The starting design is a 71-residue minibinder that lays its first helix against the target, a DUF4332 domain-containing protein. The structures and binding effects described here are all computed, and none has been measured in an experiment.

Target sequence: MSTITDIEGVGEVSAVKLRTAGVRTTEALLERGRTPQGRRELAKMTGFSEKVILEWVNRADMFRVRGIGSQYSDLLEAAGVDTVRELATRKAETLMESLAKANIEKNKVNKLPGLSRVKGWIQTAKTLRKGVEY

Starting design: DSNMSDAERRELIKQIQIQLFIAQAYTRDEIERRQAGPNAGDPATKDAVAALQRLLAALEFTLARLKRLYD

The two are predicted to dock like this:
């Protein structure tokens, strides 16, 4: 279970708006925002755009993958992996190169994940039930 | 072999850095596997882990020097 502020871009002000709408955790954000209708409702309640809501929902979906927390989700985003669906399509060795390149440029983590961990992430992403409807 | 532009030289250094970061990650994986395995207490395993830890330190040192070349 992760608090809503673990998502990059959700600062204190944004978190208050989300909590007022009844969203205190990343799991709640995913549940409420997994459908286009739910995202429209959250946008109306919070004043955020549907695009911003979707970006945060995708991050919350990524947190379902064991071993992916806020820092590794930031690294994955910097490497061009924004969604669980994208993660499921990647090849581990190629993704490792992208993660290394992104971290040289953006310095998101102190230690790159190992190949075995990246393989595990990809396998989990392939087997998770669909989280987000687009 | 000194005909490379500054941009080409920075790209080559970046590609070397990428492979060294990957080598670090693989070295950490191997240390973890040996320490979590059934032979973790064996003197030979402890010696192998120590050698891998020295390799990891050497990789970290090399990466630090490359960073000073204004990637």
């Amino acid at each position: 279970m992760s608090t809503i502020t673990d998502i990059e871009g959700v600062g204190e002000v944004s978190a208050v708006k989300l909590r007022t709408a009844g969203v205190r955790t990343t799991e709640a954000l995913l549940e409420r925002g997994r459908t286009p209708q739910g995202r429209r409702e959250l946008a109306k309640m919070t004043g955020f755009s549907e695009k911003v809501i979707l970006e945060w929902v995708n991050r919350a979906d990524m947190f379902r993958v064991r071993g992916i927390g806020s820092q590794y989700s930031d690294l994955l985003e910097a490497a061009g992996v924004d969604t669980v669906r994208e993660l499921a399509t990647r090849k581990a060795e190629t993704l490792m190169e992208s993660l290394a390149k992104a971290n040289i440029e953006k310095n998101k983590v102190n230690k790159l994940p190992g190949l075995s961990r990246v393989k595990g992430w990809i396998q989990t992403a392939k087997t998770l039930r669909k989280g987000v409807e687009y | 072999d000194s005909n490379m532009s500054d941009a080409e030289r920075r790209e080559l250094i970046k590609q070397i850095q990428i492979q060294l970061f990957i080598a670090q990650a693989y070295t950490r994986d191997e240390i973890e596997r040996r320490q979590a395995g059934p032979n973790a207490g064996d003197p030979a395993t402890k010696d192998a882990v120590a050698a891998l830890q020295r390799l990891l330190a050497a990789l970290e040192f090399t990466l630090a020097r490359l960073k000073r070349l204004y990637d």

At one end of the interface, binder K14 forms a salt bridge with target E105. A hydrophobic stretch follows, where binder I18 rests on target A100, K101 and I104, binder F21 on target I104 and L112, and binder I22 on target M96 and E97. Further along, binder Y26 meets target L115, and binder R28 lies against target K111. Binder D29 sits on target G114 and hydrogen bonds to target L115 and S116.

Each variant is compared with the reference, meaning the best design so far. All mutations are in the binder.

## Variant 1: I22E/R28L

What happens when I22 becomes glutamate and R28 becomes leucine?

Result: I22E/R28L is expected to be a much weaker binder. I22 contacts target M96 and E97, and R28 contacts target K111, but the variant has no reliable placement. An acid beside target E97 may be repelled, though either mutation could be responsible.

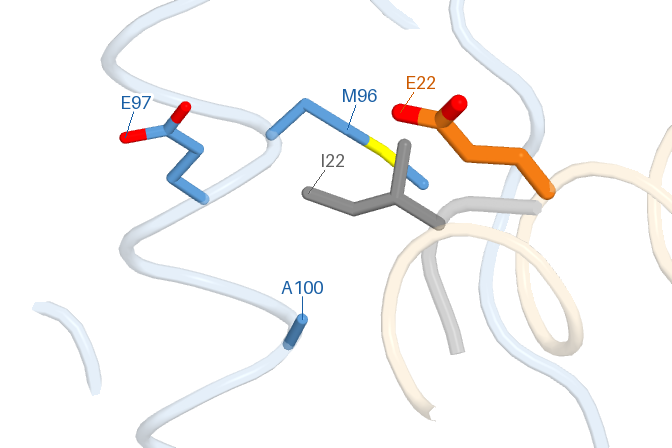
I22E near target M96, E97 and A100, with the old side chain in gray, the new one in orange and target residues in blue. Here and below, any dashes link polar atoms that lie close in one sampled model; only those that persist from model to model count as bonds in the text.

## Variant 2: F21I/D29K

How does the helix respond to isoleucine at 21 and lysine at 29?

Result: The prediction for F21I/D29K is much weaker binding, with no clear docked arrangement. It removes both the ring that touches target I104 and L112 and the carboxylate that bonds to target L115 and S116. Either loss could matter.

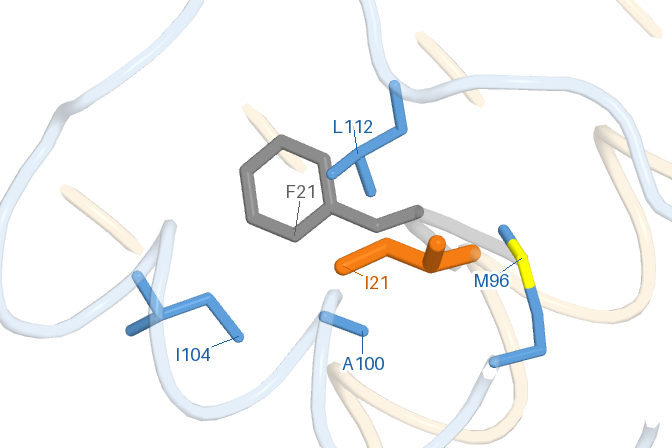
F21I beside target M96, A100, I104 and L112.

## Variant 3: Q19R

What does arginine do in place of Q19?

Result: Q19R is expected to bind about as well as the reference and is not kept. Glutamine only grazes target E97, while arginine forms a salt bridge with it. The cost of pulling water away from both charges may cancel their attraction.

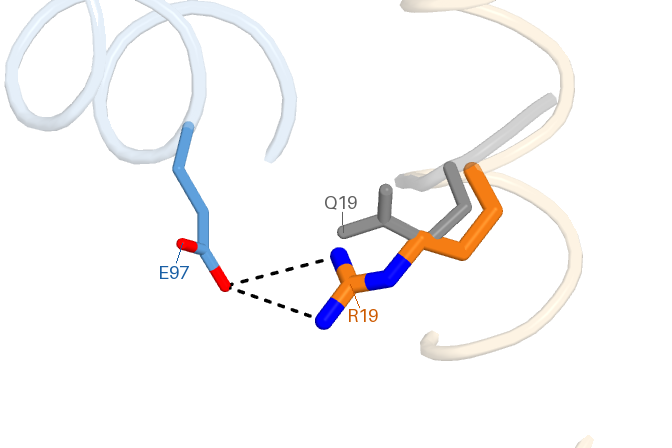
Q19R next to target E97.

## Variant 4: D29F

What if D29 becomes an aromatic residue?

Result: D29F is expected to be a much weaker binder, and its position on the target is uncertain. Aspartate hydrogen bonds to the backbone of target L115 and S116, which a phenyl ring cannot do. This lone mutation suggests that those bonds are an important anchor.

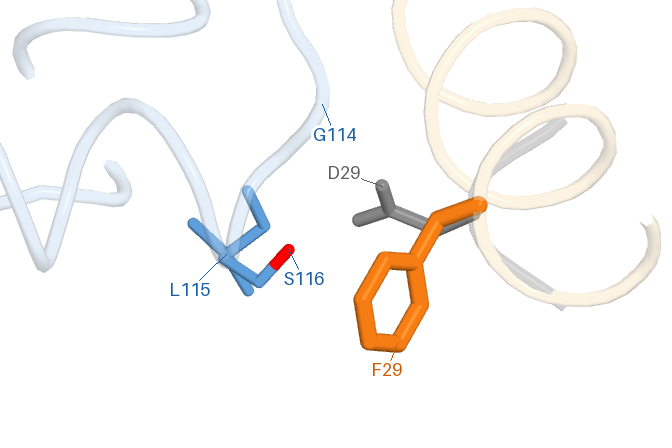
D29F laid onto the reference pose, with target G114, L115 and S116.

## Variant 5: I18E/I22V

How do glutamate at 18 and valine at 22 compare with the two isoleucines?

Result: Much weaker binding is predicted for I18E/I22V, which finds no dependable pose. The isoleucines cover target M96, E97, A100, K101 and I104. Charging one and shortening the other probably spoils that packing, but their separate effects are unknown.

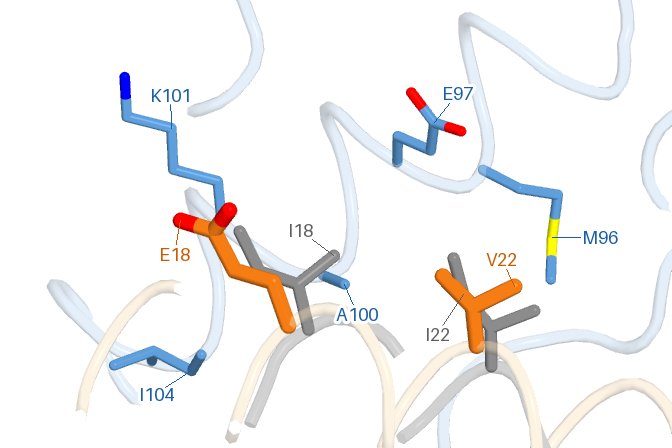
I18E/I22V facing target M96, E97, A100, K101 and I104.

## Variant 6: D1S/D29E

What comes of serine at the N-terminus and a longer acid at 29?

Result: D1S/D29E is expected to be a stronger binder and becomes the reference. E29 keeps the hydrogen bonds to target L115 and S116 and extends its packing from G114 onto S116. Position 1 has no lasting target contact before or after, so glutamate's reach is the likelier explanation, although the pair is not tested separately.

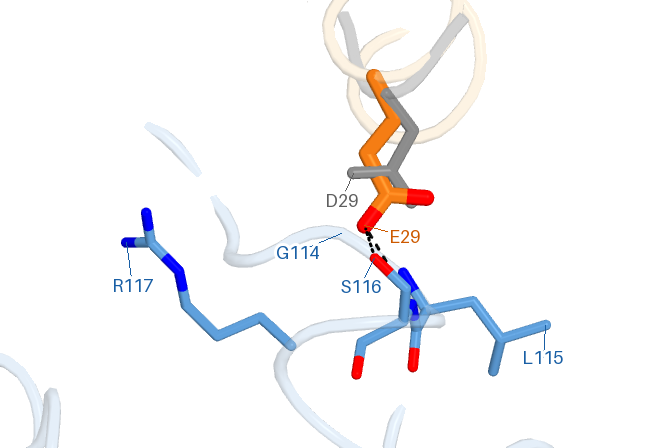
D29E alongside target G114, L115, S116 and R117.

## Variant 7: A25D

What is the effect of swapping A25 for aspartate?

Result: A25D comes out as a much weaker binder in the prediction. Alanine's methyl group rests on target L112, whereas the variant cannot be placed with confidence. A larger, charged group probably fits poorly against that leucine.

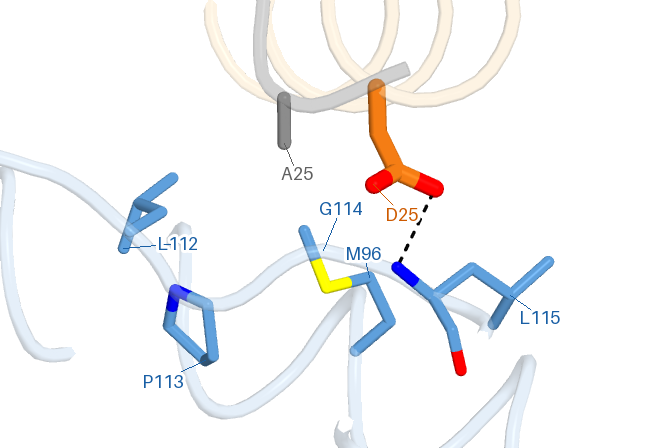
A25D with target M96 and L112 through L115.

## Variant 8: E29R

How does reversing the charge at 29 play out?

Result: E29R is expected to bind far more weakly, and no convincing complex emerges. Glutamate accepts hydrogen bonds from the backbone of target L115 and S116. Arginine's side chain is a donor, so it presumably cannot fill that role.

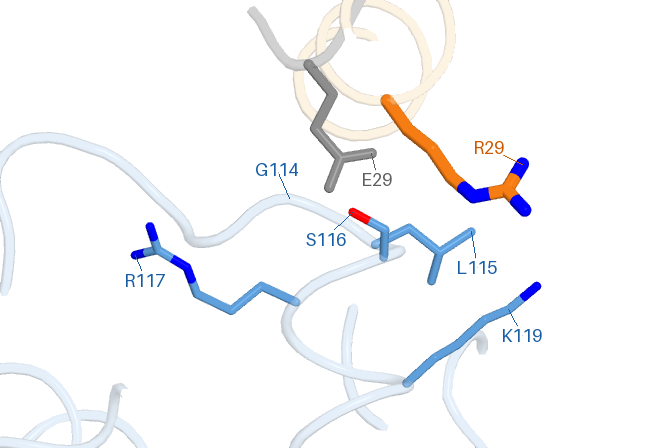
E29R near target G114 through R117 and K119.

## Variant 9: Q19R

What does Q19R do on a reference that carries D1S/D29E?

Result: Here Q19R is expected to give a stronger binder, and it is carried forward. A glancing contact with target E97 again becomes a salt bridge. Binder E29 also gains a hydrogen bond to the backbone of target R117, while binder I18 loses target A100 and binder R28 nears the like charge of target K111. The different outcome may reflect a small shift in how the helix sits.

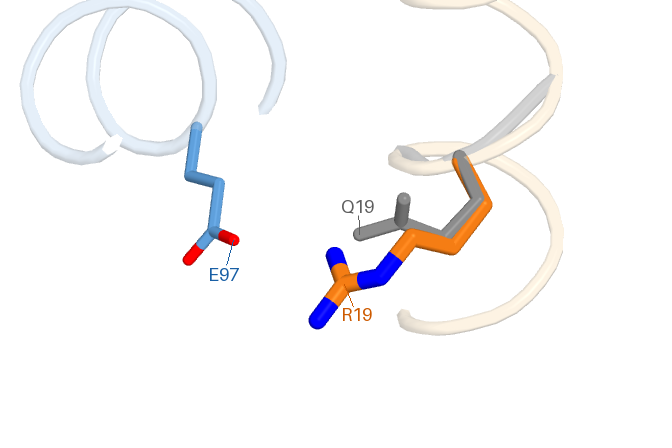
Q19R and target E97.

## Variant 10: R28S

What follows from trimming R28 to serine?

Result: R28S is expected to be a weaker binder. Serine removes the positive charge near target K111 but hardly reaches that residue. Binder I18 regains target A100, yet the lost packing at 28 seems to count for more.

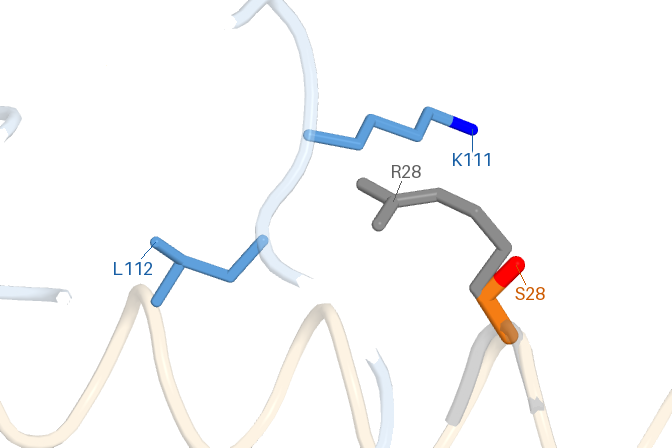
R28S beside target K111 and L112.

## Variant 11: A25V/Y26R

How does the design fare with valine at 25 and arginine at 26?

Result: Predicted binding falls sharply with A25V/Y26R, leaving no trustworthy pose. A25 and Y26 lie on target L112 and L115, respectively. Valine may crowd the first site and arginine may be too polar for the second, but the effects cannot be separated.

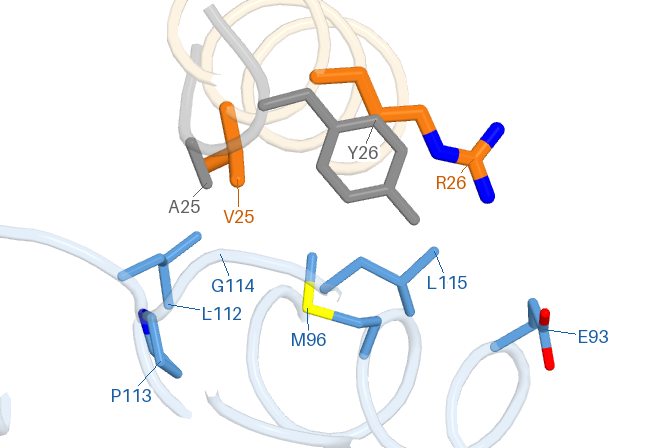
A25V/Y26R with target E93, M96 and L112 through L115.

## Variant 12: R19V

What if a short hydrophobic side chain replaces R19?

Result: The R19V variant is expected to bind more weakly. Valine makes no consistent target contact, so the salt bridge to target E97 goes, and binder E29 also loses its bond to target R117. New packing of binder Q17 on target I104 apparently does not compensate.

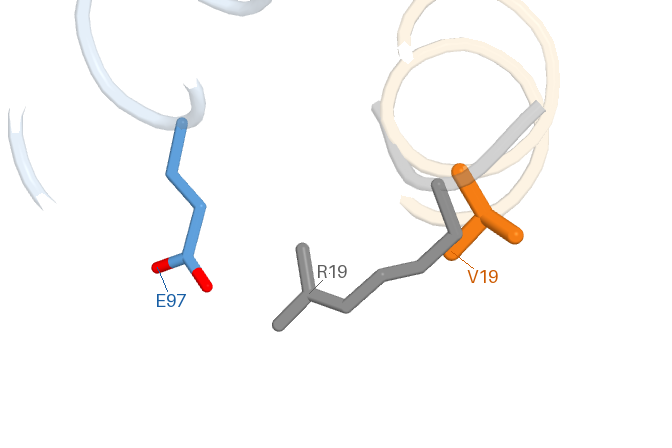
R19V opposite target E97.

## Variant 13: A25K

What does lysine do at position 25?

Result: A25K is expected to be a much weaker binder. Alanine's contact with target L112 gives way to an unresolved pose. Since aspartate fares similarly, the problem is probably size or polarity, whichever sign the charge has.

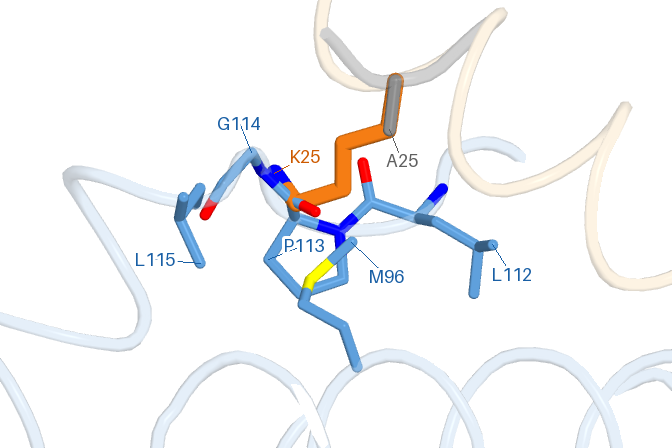
A25K laid onto the reference pose, with target M96 and L112 through L115.

## Variant 14: R19A/T62R

What happens with alanine at 19 and arginine at 62, in the second helix?

Result: A weaker binder is expected from R19A/T62R. The salt bridge to target E97 disappears and binder Q17 settles on target I104, as with R19V. Neither residue at 62 steadily engages the target, which points to position 19 without proving it.

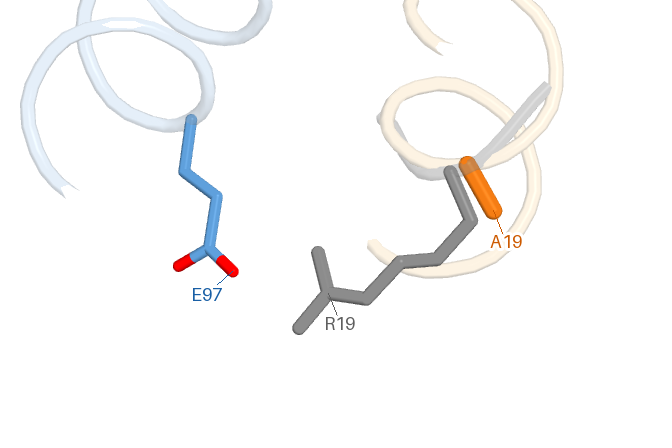
R19A near target E97.

## Variant 15: Q17L

How does leucine compare with glutamine at 17?

Result: Q17L is expected to be a stronger binder and becomes the reference. Glutamine only brushes target I104, while leucine packs against it. In the binder's second helix, K67 and Y70 now reach I104 too, and Y70 hydrogen bonds to target E105. Leucine plausibly completes a hydrophobic cluster around the target's isoleucine.

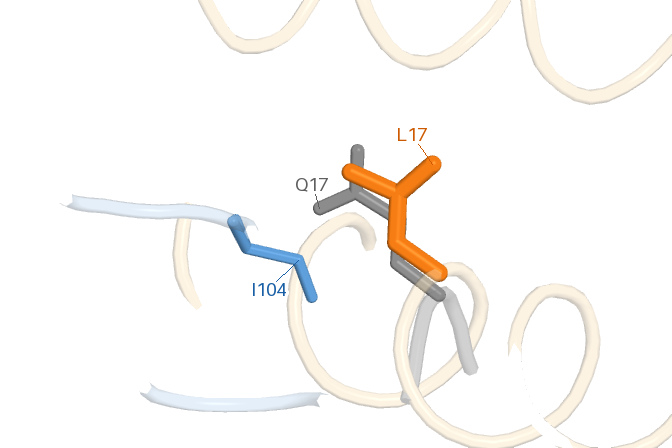
Q17L next to target I104.

## Variant 16: R28K

What if position 28 keeps its charge but becomes lysine?

Result: R28K weakens predicted binding. Lysine still lies against target K111, without the close approach of like charges, but binder Y70 loses its packing and hydrogen bond with target E105. The local contacts do not explain this distant change.

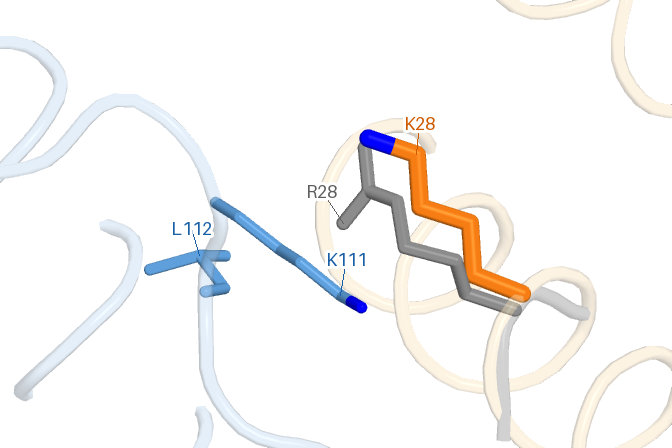
R28K with target K111 and L112.

## Variant 17: R28D/K67I

What do an acid at 28 and isoleucine at 67 do together?

Result: R28D/K67I is expected to be a weaker binder. D28 keeps the contact with target K111 and adds a salt bridge, and binder I18 picks up target A100. However, I67 loses lysine's contact with target I104, and binder Y70 stops packing against target E105. Those losses may outweigh the charge pairing, though neither mutation is tested alone.

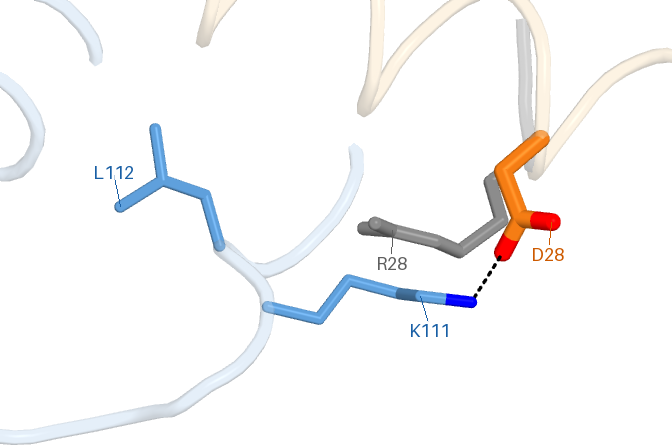
R28D alongside target K111 and L112.

## Variant 18: R19I/F21P

How does the first helix take isoleucine at 19 and proline at 21?

Result: R19I/F21P is expected to bind much more weakly. The salt bridge to target E97 is gone, and position 21 shifts from target I104 to L112. Binder I22, A25 and K67 also lose their contacts with target E97, L112 and I104, respectively. Proline may distort the helix, adding to the cost of losing arginine.

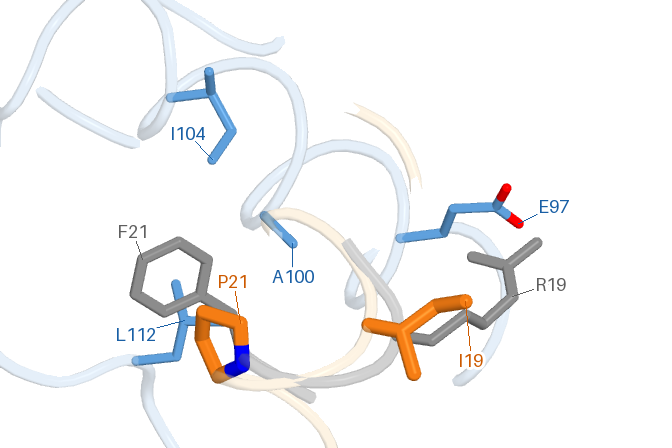
R19I/F21P with target E97, A100, I104 and L112.

## What this target wants

The best design carries D1S/Q17L/Q19R/D29E and is expected to be a much stronger binder than the start.

Final design: SSNMSDAERRELIKQILIRLFIAQAYTREEIERRQAGPNAGDPATKDAVAALQRLLAALEFTLARLKRLYD

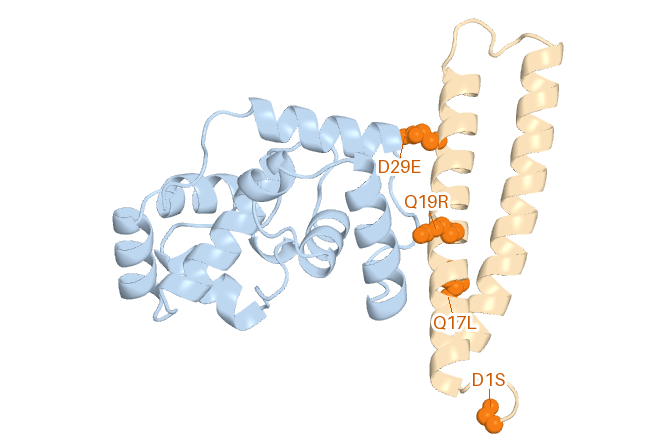
The whole final complex, with the target in pale blue, the binder in pale orange and side chains that differ from the start as orange spheres.

The predictions favor a helix with a hydrophobic middle and polar anchors. Binder L17, I18 and F21 gather around target I104, joined by K67 and Y70 from the binder's second helix. Binder I22 covers target M96, E97 and A100, a small alanine at 25 fits against target L112, and binder Y26 meets target L115. Positions 18, 21, 22, 26 and 67 change only in paired mutations, so their individual needs are less certain.

Among the binder's polar positions, the predictions favor an acid at 29, with glutamate reaching the backbone of target L115, S116 and R117. In that setting they prefer arginine at 19, paired with target E97, and arginine at 28 despite the neighboring charge of target K111. Binder K14 keeps its salt bridge to target E105 but is never varied.

The changes to avoid are those with the largest predicted costs: an aromatic or basic residue at 29, a charge at 25, and probably charges elsewhere on the hydrophobic face or proline within the helix.